The target is a CBS domain-containing protein from Chloroflexota.

Target sequence: MANYHLRARDIMQTDLATILPEHTVQDAAALMRHHGVRSLIVEQESGDDAYGIITYADIVDKVLAYGFNPAEMRVDEIMTKPVIMVNPAMKVEMIARLFANSNIGHAPVIEADKIIGMVSMTDLITEVITEPE

Starting nanobody, numbered sequentially along the chain: QVKLEESGGGLVQAGRSLRLSCAASEHTINSPIMGWFRQAPGKERESVAVILRLSSATSYADSVKGRFTISRDNAKKTLYLQMNSLKPEDTAVYYCAAGKDMNRDWDSWGQGTQVTVSS

Co-folded model of the target and the binder:
Amino acid sequence: MANYHLRARDIMQTDLATILPEHTVQDAAALMRHHGVRSLIVEQESGDDAYGIITYADIVDKVLAYGFNPAEMRVDEIMTKPVIMVNPAMKVEMIARLFANSNIGHAPVIEADKIIGMVSMTDLITEVITEPE
Amino acid sequence: QVKLEESGGGLVQAGRSLRLSCAASEHTINSPIMGWFRQAPGKERESVAVILRLSSATSYADSVKGRFTISRDNAKKTLYLQMNSLKPEDTAVYYCAAGKDMNRDWDSWGQGTQVTVSS
């Protein structure tokens, strides 16, 4: 069974981690491990700049698959910018469609120009699909 | 109009050195990723060395690691491949390439320069 009545705000993680675009990919990986997360919000460089996102998938695809040294690479070389965001009222079915159609697995939740959470594919699976009895 | 043009190829004895140059436009030298590829007769094109614009981080194929060095001179708009301790198996057409992103979609290619290493 699935709890399709849930929305982004009901399943999102609120313990957010961020990183600067000029930090290394090694820094990003360490921060992900420390916080137990698979994505980081990449901070704006100015007030009229967009946020970015860096994920485990970015590191695997764009660093390890090339054989680069992550200590020598910058976050802004592999991040996705701008990041696709969702509003807190978005229903989980629509979030899942967005992820599938856009080929993404993470999206920040934004309310009143503030990032308030992060929704991942893991959140969708664990929170929407009911446990068997 | 050629965006990338290789030079410096030729016939060289094994154990010797050769330096390839790749002339690029202002736009192309600022590509996020650039690299050298090679193709021997009857073989698939393979990556030899890649370099990132922002960090200047590099990666090399195992077969050339320690012998080849990729570098970029932005003022001269030129990508280089220094090839030391050449072996007959390095014989190939060498191509310069540039990519607009990190998705392995190399969107700019040179015409190639032949390198032949005699034993």

Nothing here is measured in a lab: every structure is computed, and each effect is judged from a prediction of the interface.

## Step 1: A57F and S59Y

Predicted affinity decreases sharply. In the binder's CDR2, Ala57 rests against target Glu72, while Ser59 hydrogen-bonds to the backbone of target Tyr66 and touches Phe68. The variant has no reliable pose, perhaps because aromatic rings crowd these close contacts. The starting design remains the parent sequence.

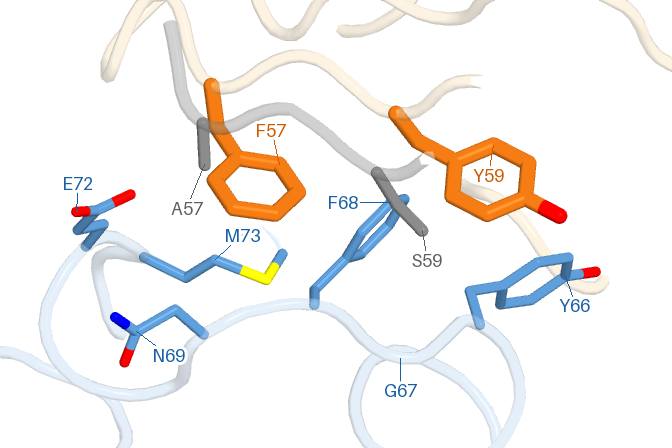
A57F and S59Y, with old side chains gray, new ones orange, and target residues including Tyr66, Phe68 and Glu72 blue. Each close-up shows one of several predicted models, with close polar atoms joined by dashes; the discussion ignores those that don't recur across predictions.

## Step 2: M102F and R104P

Predicted affinity is lower, and neither replacement is kept. In CDR3, Met102 lies against target Lys62 and Tyr66, and Arg104 hydrogen-bonds to the backbone of target Asp61. Both also bond to Tyr66 through their own backbones. Proline lacks arginine's reach and its backbone NH, which may explain why the variant cannot be confidently placed.

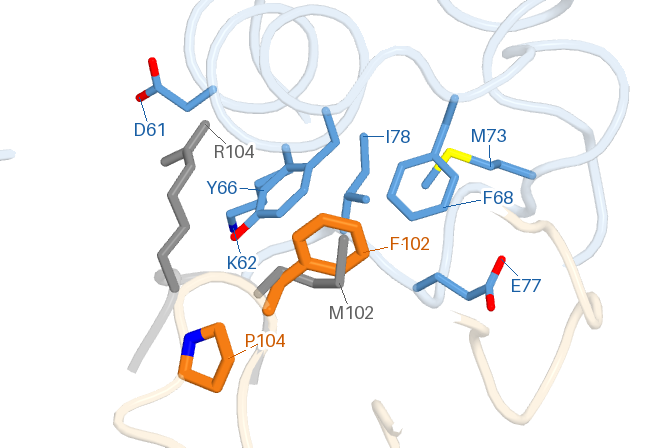
M102F and R104P near target Asp61, Lys62 and Tyr66.

## Step 3: M102T and R104V

This pair also lowers predicted affinity and is dropped. Short, branched side chains probably cannot span the distances that Met102 and Arg104 cover to target Lys62 and Asp61, though no dependable pose shows this.

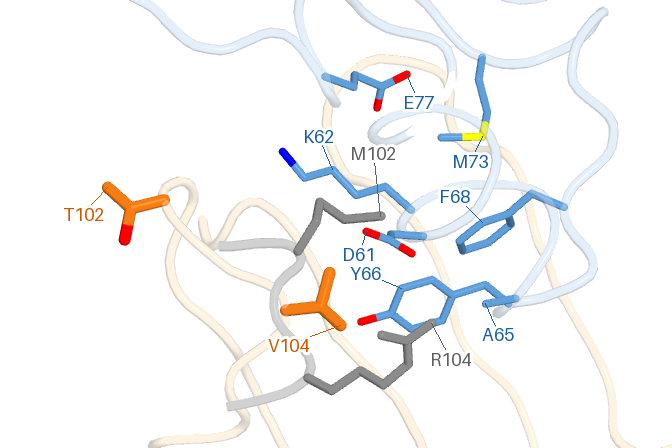
M102T and R104V overlaid on the parent's pose, with target Asp61, Lys62 and Tyr66.

## Step 4: L52D, L54F and S55R

Predicted affinity falls steeply, so the parent sequence stays. All three original CDR2 residues contact target Glu77: Leu52 also packs against Phe68 and Met73, and Ser55 supplies hydrogen bonds. Aspartate could repel Glu77, and the two bulkier residues might not fit. The pose is uncertain, leaving the cause open.

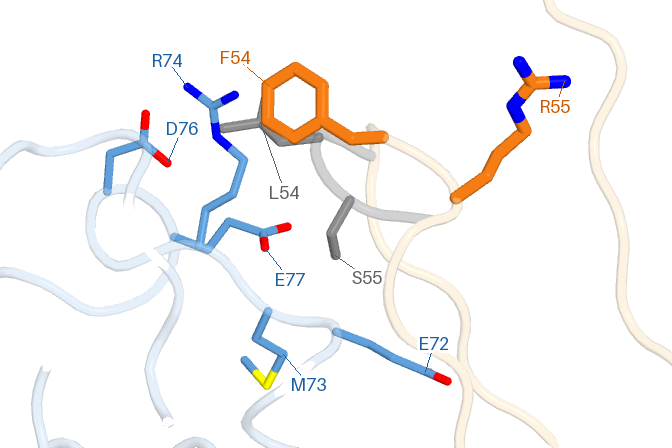
L54F and S55R overlaid on the parent's pose, near target Glu72, Arg74 and Glu77.

## Step 5: I33V, L52T and M102F

Predicted affinity increases, and this becomes the parent sequence. Thr52 keeps leucine's contacts with target Phe68, Met73 and Glu77 and adds a hydrogen bond to Glu77. Phe102 loses methionine's backbone bond to target Tyr66 but extends its packing to Met73 and Ile78. In CDR1, Val33 only grazes Tyr66 and Phe68, where isoleucine packed.

CDR2 also rearranges its bonds. The backbones of Arg53 and Leu54 now engage target Glu77, and Ser56 bonds to the target's Arg74 backbone, while Ser55 loses a bond to Glu77 and Ala57 leaves Glu72. The added bonds and broader packing plausibly help, but no replacement is isolated.

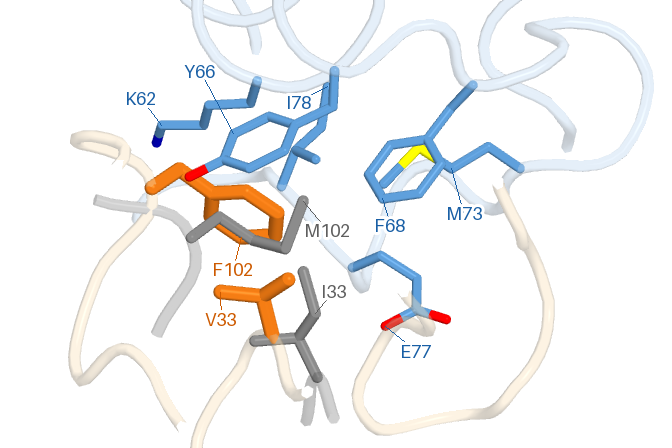
I33V and M102F with target Lys62, Tyr66, Phe68, Met73 and Ile78.

## Step 6: V33M, V50I and D101M

Predicted affinity is much lower, and all three are discarded. Binder Val50 packs against target Phe68, Val33 skims Phe68 and Tyr66, and Asp101 scarcely meets Tyr66. Larger side chains may overfill the space around these rings, but the model finds no convincing arrangement to inspect.

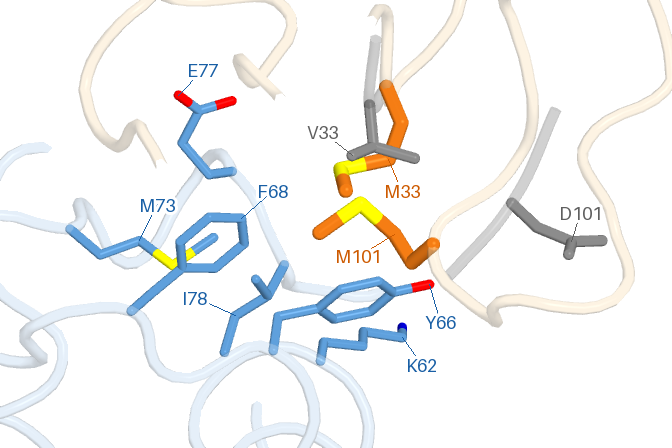
V33M and D101M near target Tyr66 and Phe68.

## Step 7: L54M

Predicted affinity is essentially unchanged. Met54 retains leucine's packing and backbone bond with target Glu77 and also touches Asp76. Binder Arg104 gains target Ala65, but Ser56 loses contacts with Arg74 and Glu77, and Phe102 loses Ile78. These shifts seem to cancel, and Leu54 stays.

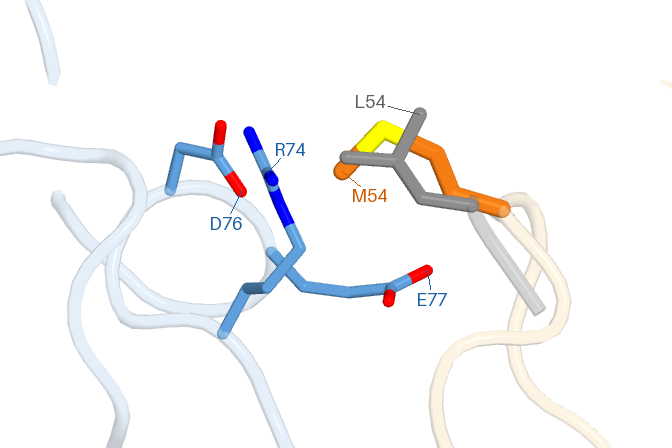
L54M beside target Arg74, Asp76 and Glu77.

## Step 8: L54F and S59Q

A large drop in predicted affinity rules out this pair, and its pose is unresolved. A rigid ring at 54 could disturb the backbone bond to target Glu77, while glutamine may be too long to reproduce Ser59's bond to the target's Tyr66 backbone.

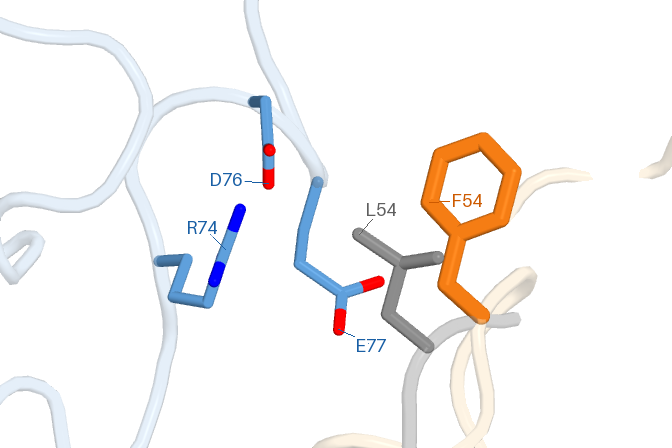
L54F with target Arg74, Asp76 and Glu77.

## Step 9: L54I and F102V

Predicted affinity decreases greatly, and the parent sequence is retained. Valine is unlikely to cover target Lys62, Tyr66, Met73 and Ile78 as Phe102 does. Isoleucine at 54 also branches beside a backbone that bonds to target Glu77. Without a credible pose, the two effects remain conjecture.

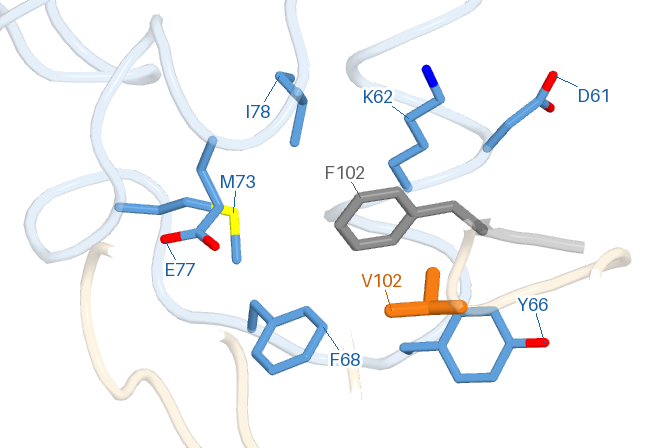
F102V among target Lys62, Tyr66, Met73 and Ile78.

## Step 10: S56F, S59E and F102I

Predicted affinity is far lower, with no trustworthy pose, and nothing carries forward. The replacements remove the hydroxyl of Ser56, which bonds to target Arg74 and Glu77, and that of Ser59, which bonds to target Tyr66. They also shrink the broadly packed residue 102. Any of these losses could matter.

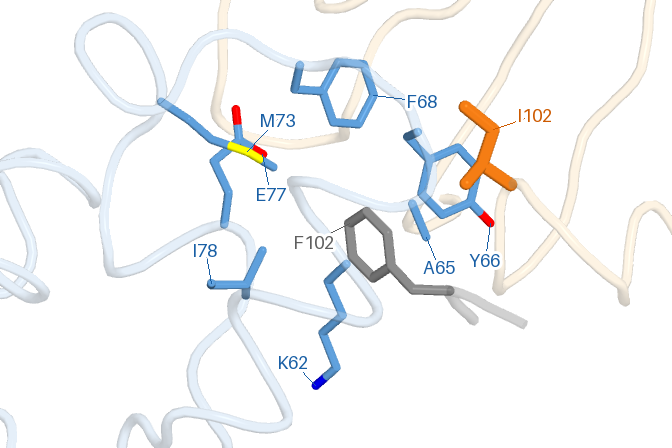
F102I overlaid on the parent's pose, with target Lys62, Tyr66, Met73 and Ile78.

## Step 11: F102N and R104I

This combination is dropped after a steep decrease in predicted affinity. Asparagine puts a small polar group where Phe102 meets a largely nonpolar target patch, and isoleucine cannot make Arg104's side-chain bond to target Asp61. Both are plausible causes, although the variant's placement is uncertain.

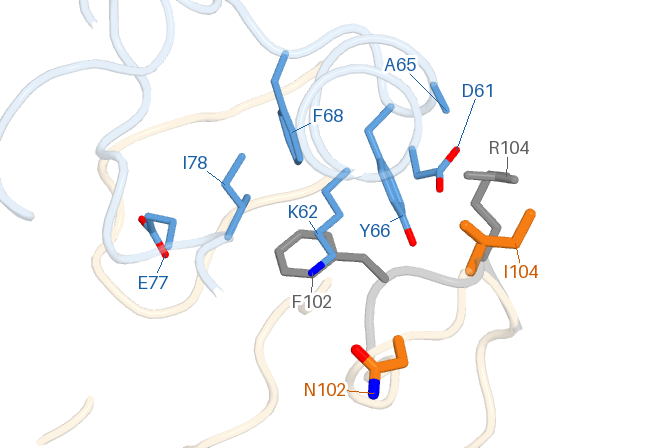
F102N and R104I overlaid on the parent's pose, near target Asp61, Lys62 and Tyr66.

## Step 12: N30S and R53N

Predicted affinity is higher, and both replacements join the parent sequence. Position 30 in CDR1 has no persistent target contact either way, and Asn53 keeps arginine's backbone bond to target Glu77. Nearby, Ser55 gains packing on target Met73 and bonds to Glu77 and the Arg74 backbone, while Ser56 gives up Arg74 and its backbone bond to Glu77. The benefit may come indirectly from how CDR2 settles.

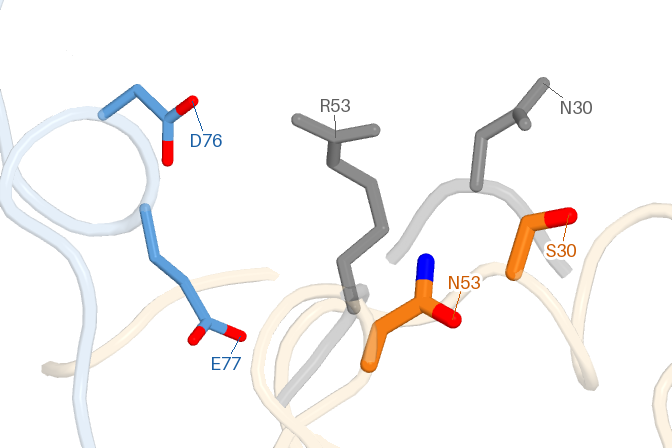
N30S and R53N, with target Asp76 and Glu77.

## Step 13: T52D

Predicted affinity decreases sharply, so Thr52 stays. Threonine packs against target Phe68 and hydrogen-bonds to Glu77. Aspartate would replace that donor with a negative charge beside another carboxylate. No reliable pose emerges, but repulsion fits both this single replacement and step 4, and neutral leucine is tolerated in the starting design.

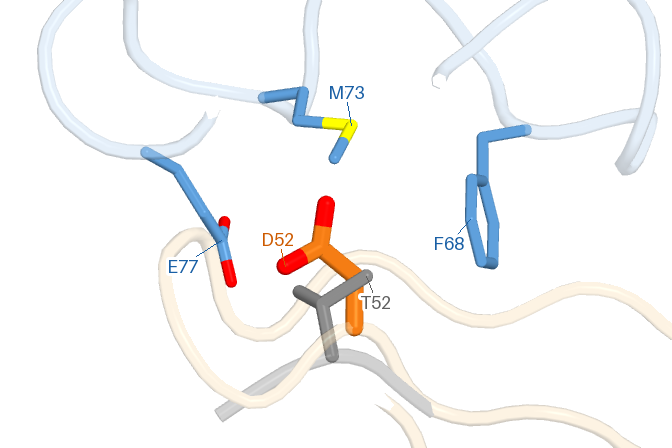
T52D overlaid on the parent's pose, beside target Phe68, Met73 and Glu77.

## Step 14: N103D

Predicted affinity increases, and Asp103 is carried forward. This CDR3 position bonds to target Tyr66 through its backbone both before and after. The only new contact is elsewhere, between binder Ala57 and target Phe68, so the local contacts do not explain the gain.

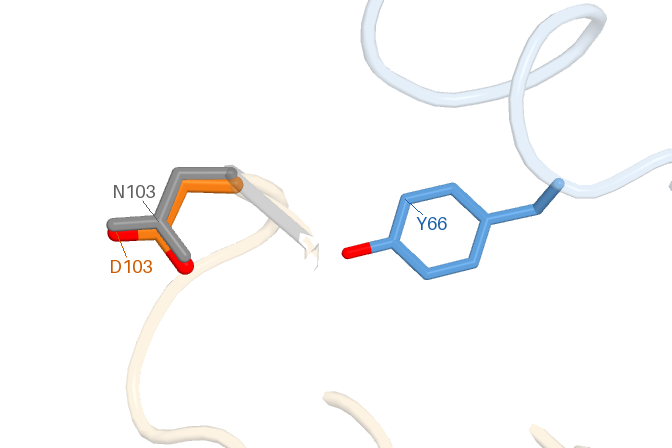
N103D next to target Tyr66.

## Step 15: R104K and D107E

Predicted affinity is lower, and the parent sequence is unchanged. Lys104 keeps the contacts with target Tyr66, but it touches Ala65 and bonds to that backbone instead of Asp61's. Position 107 has no lasting target contact in either form. The likelier cause is the loss of arginine's longer reach, which positive charge alone may not replace, though it is not tested separately.

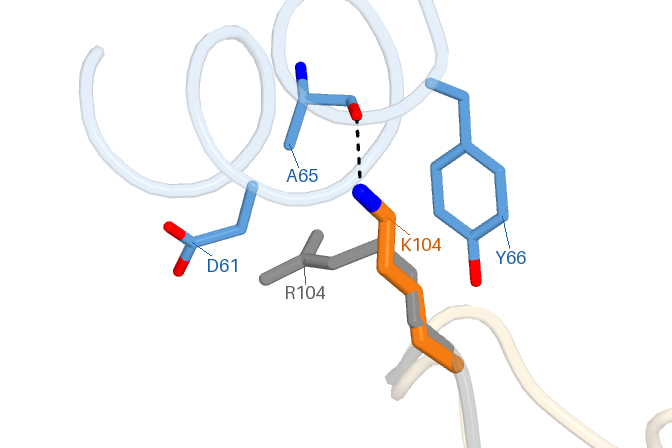
R104K with target Asp61, Ala65 and Tyr66.

## Step 16: G99D and F102W

Predicted affinity rises, making this the parent sequence. In CDR3, Gly99 has no stable target contact, whereas Asp99 packs against target Tyr66 and hydrogen-bonds to it. Trp102 keeps phenylalanine's contacts with target Lys62, Tyr66, Met73 and Glu77 and adds Ile78, which the parent no longer reaches. Binder Val33 now packs against Tyr66 and Phe68 too. Fuller enclosure of Tyr66 and a larger ring could both contribute.

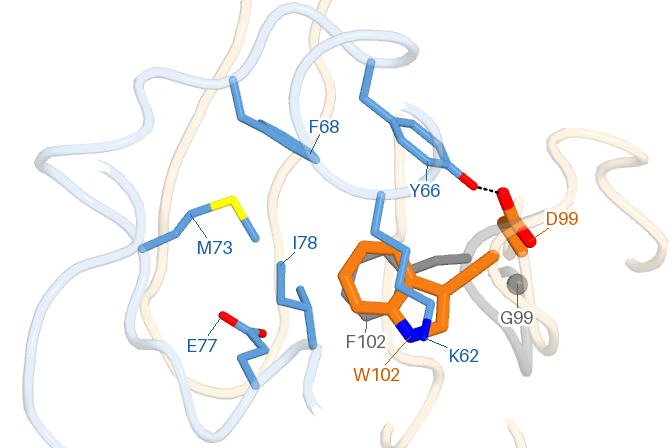
G99D and F102W with target Lys62, Tyr66, Met73, Glu77 and Ile78.

## Step 17: L54G

Predicted affinity decreases, and Leu54 is retained. Leucine packs against target Glu77 and bonds to it through the backbone, while glycine hardly touches it. Binder Asn53 also loses its bond to Glu77, Ser55 leaves target Met73, and Ala57 leaves Glu72. Glycine's flexibility and missing side chain probably loosen this stretch of CDR2.

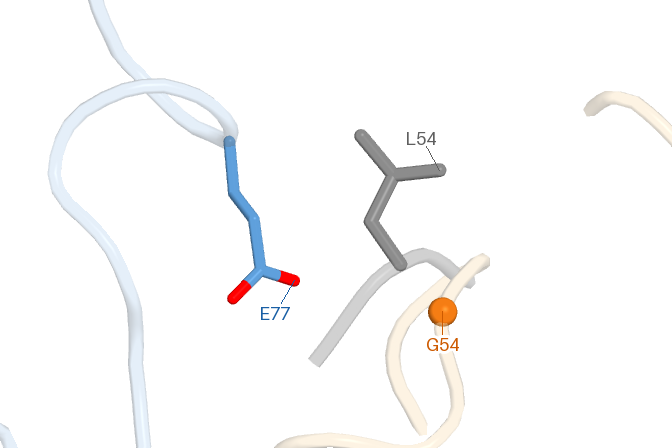
L54G beside target Glu77.

## The resulting design

The best design comes from step 16 and carries N30S, I33V, L52T, R53N, G99D, F102W and N103D. Its predicted affinity is much higher than the starting nanobody's, and its interface is modelled with confidence.

Final sequence: QVKLEESGGGLVQAGRSLRLSCAASEHTISSPVMGWFRQAPGKERESVAVITNLSSATSYADSVKGRFTISRDNAKKTLYLQMNSLKPEDTAVYYCAADKDWDRDWDSWGQGTQVTVSS

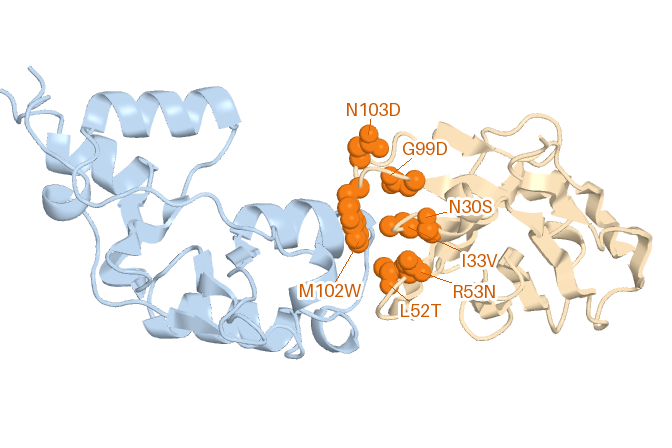
The whole final complex, with the target pale blue, the binder pale orange and side chains that differ from the start as orange spheres.

## What this target wants

The predictions favor a CDR2 that surrounds the target's helical Glu77 with neutral hydrogen-bond donors: the hydroxyls of Thr52 and Ser55 and the backbone of residues 53 to 55. Leucine or methionine suits position 54. Compact Val33, Val50, Ala57 and Ser59 cover Phe68 in the target's loop, with Ser59 also bonding to the target backbone.

In CDR3, they favor a large aromatic residue at 102, with tryptophan spanning target Lys62, Tyr66, Met73, Glu77 and Ile78. Asp99 and the backbones of Asp103 and Arg104 bond to target Tyr66, and arginine's side chain reaches the Asp61 backbone.

The clearest things to avoid, each tested alone, are aspartate at 52 and glycine at 54. The predictions also disfavor bulkier residues at 55 to 57 and 59, smaller ones at 102, and replacing Arg104, though that evidence comes only from combined replacements.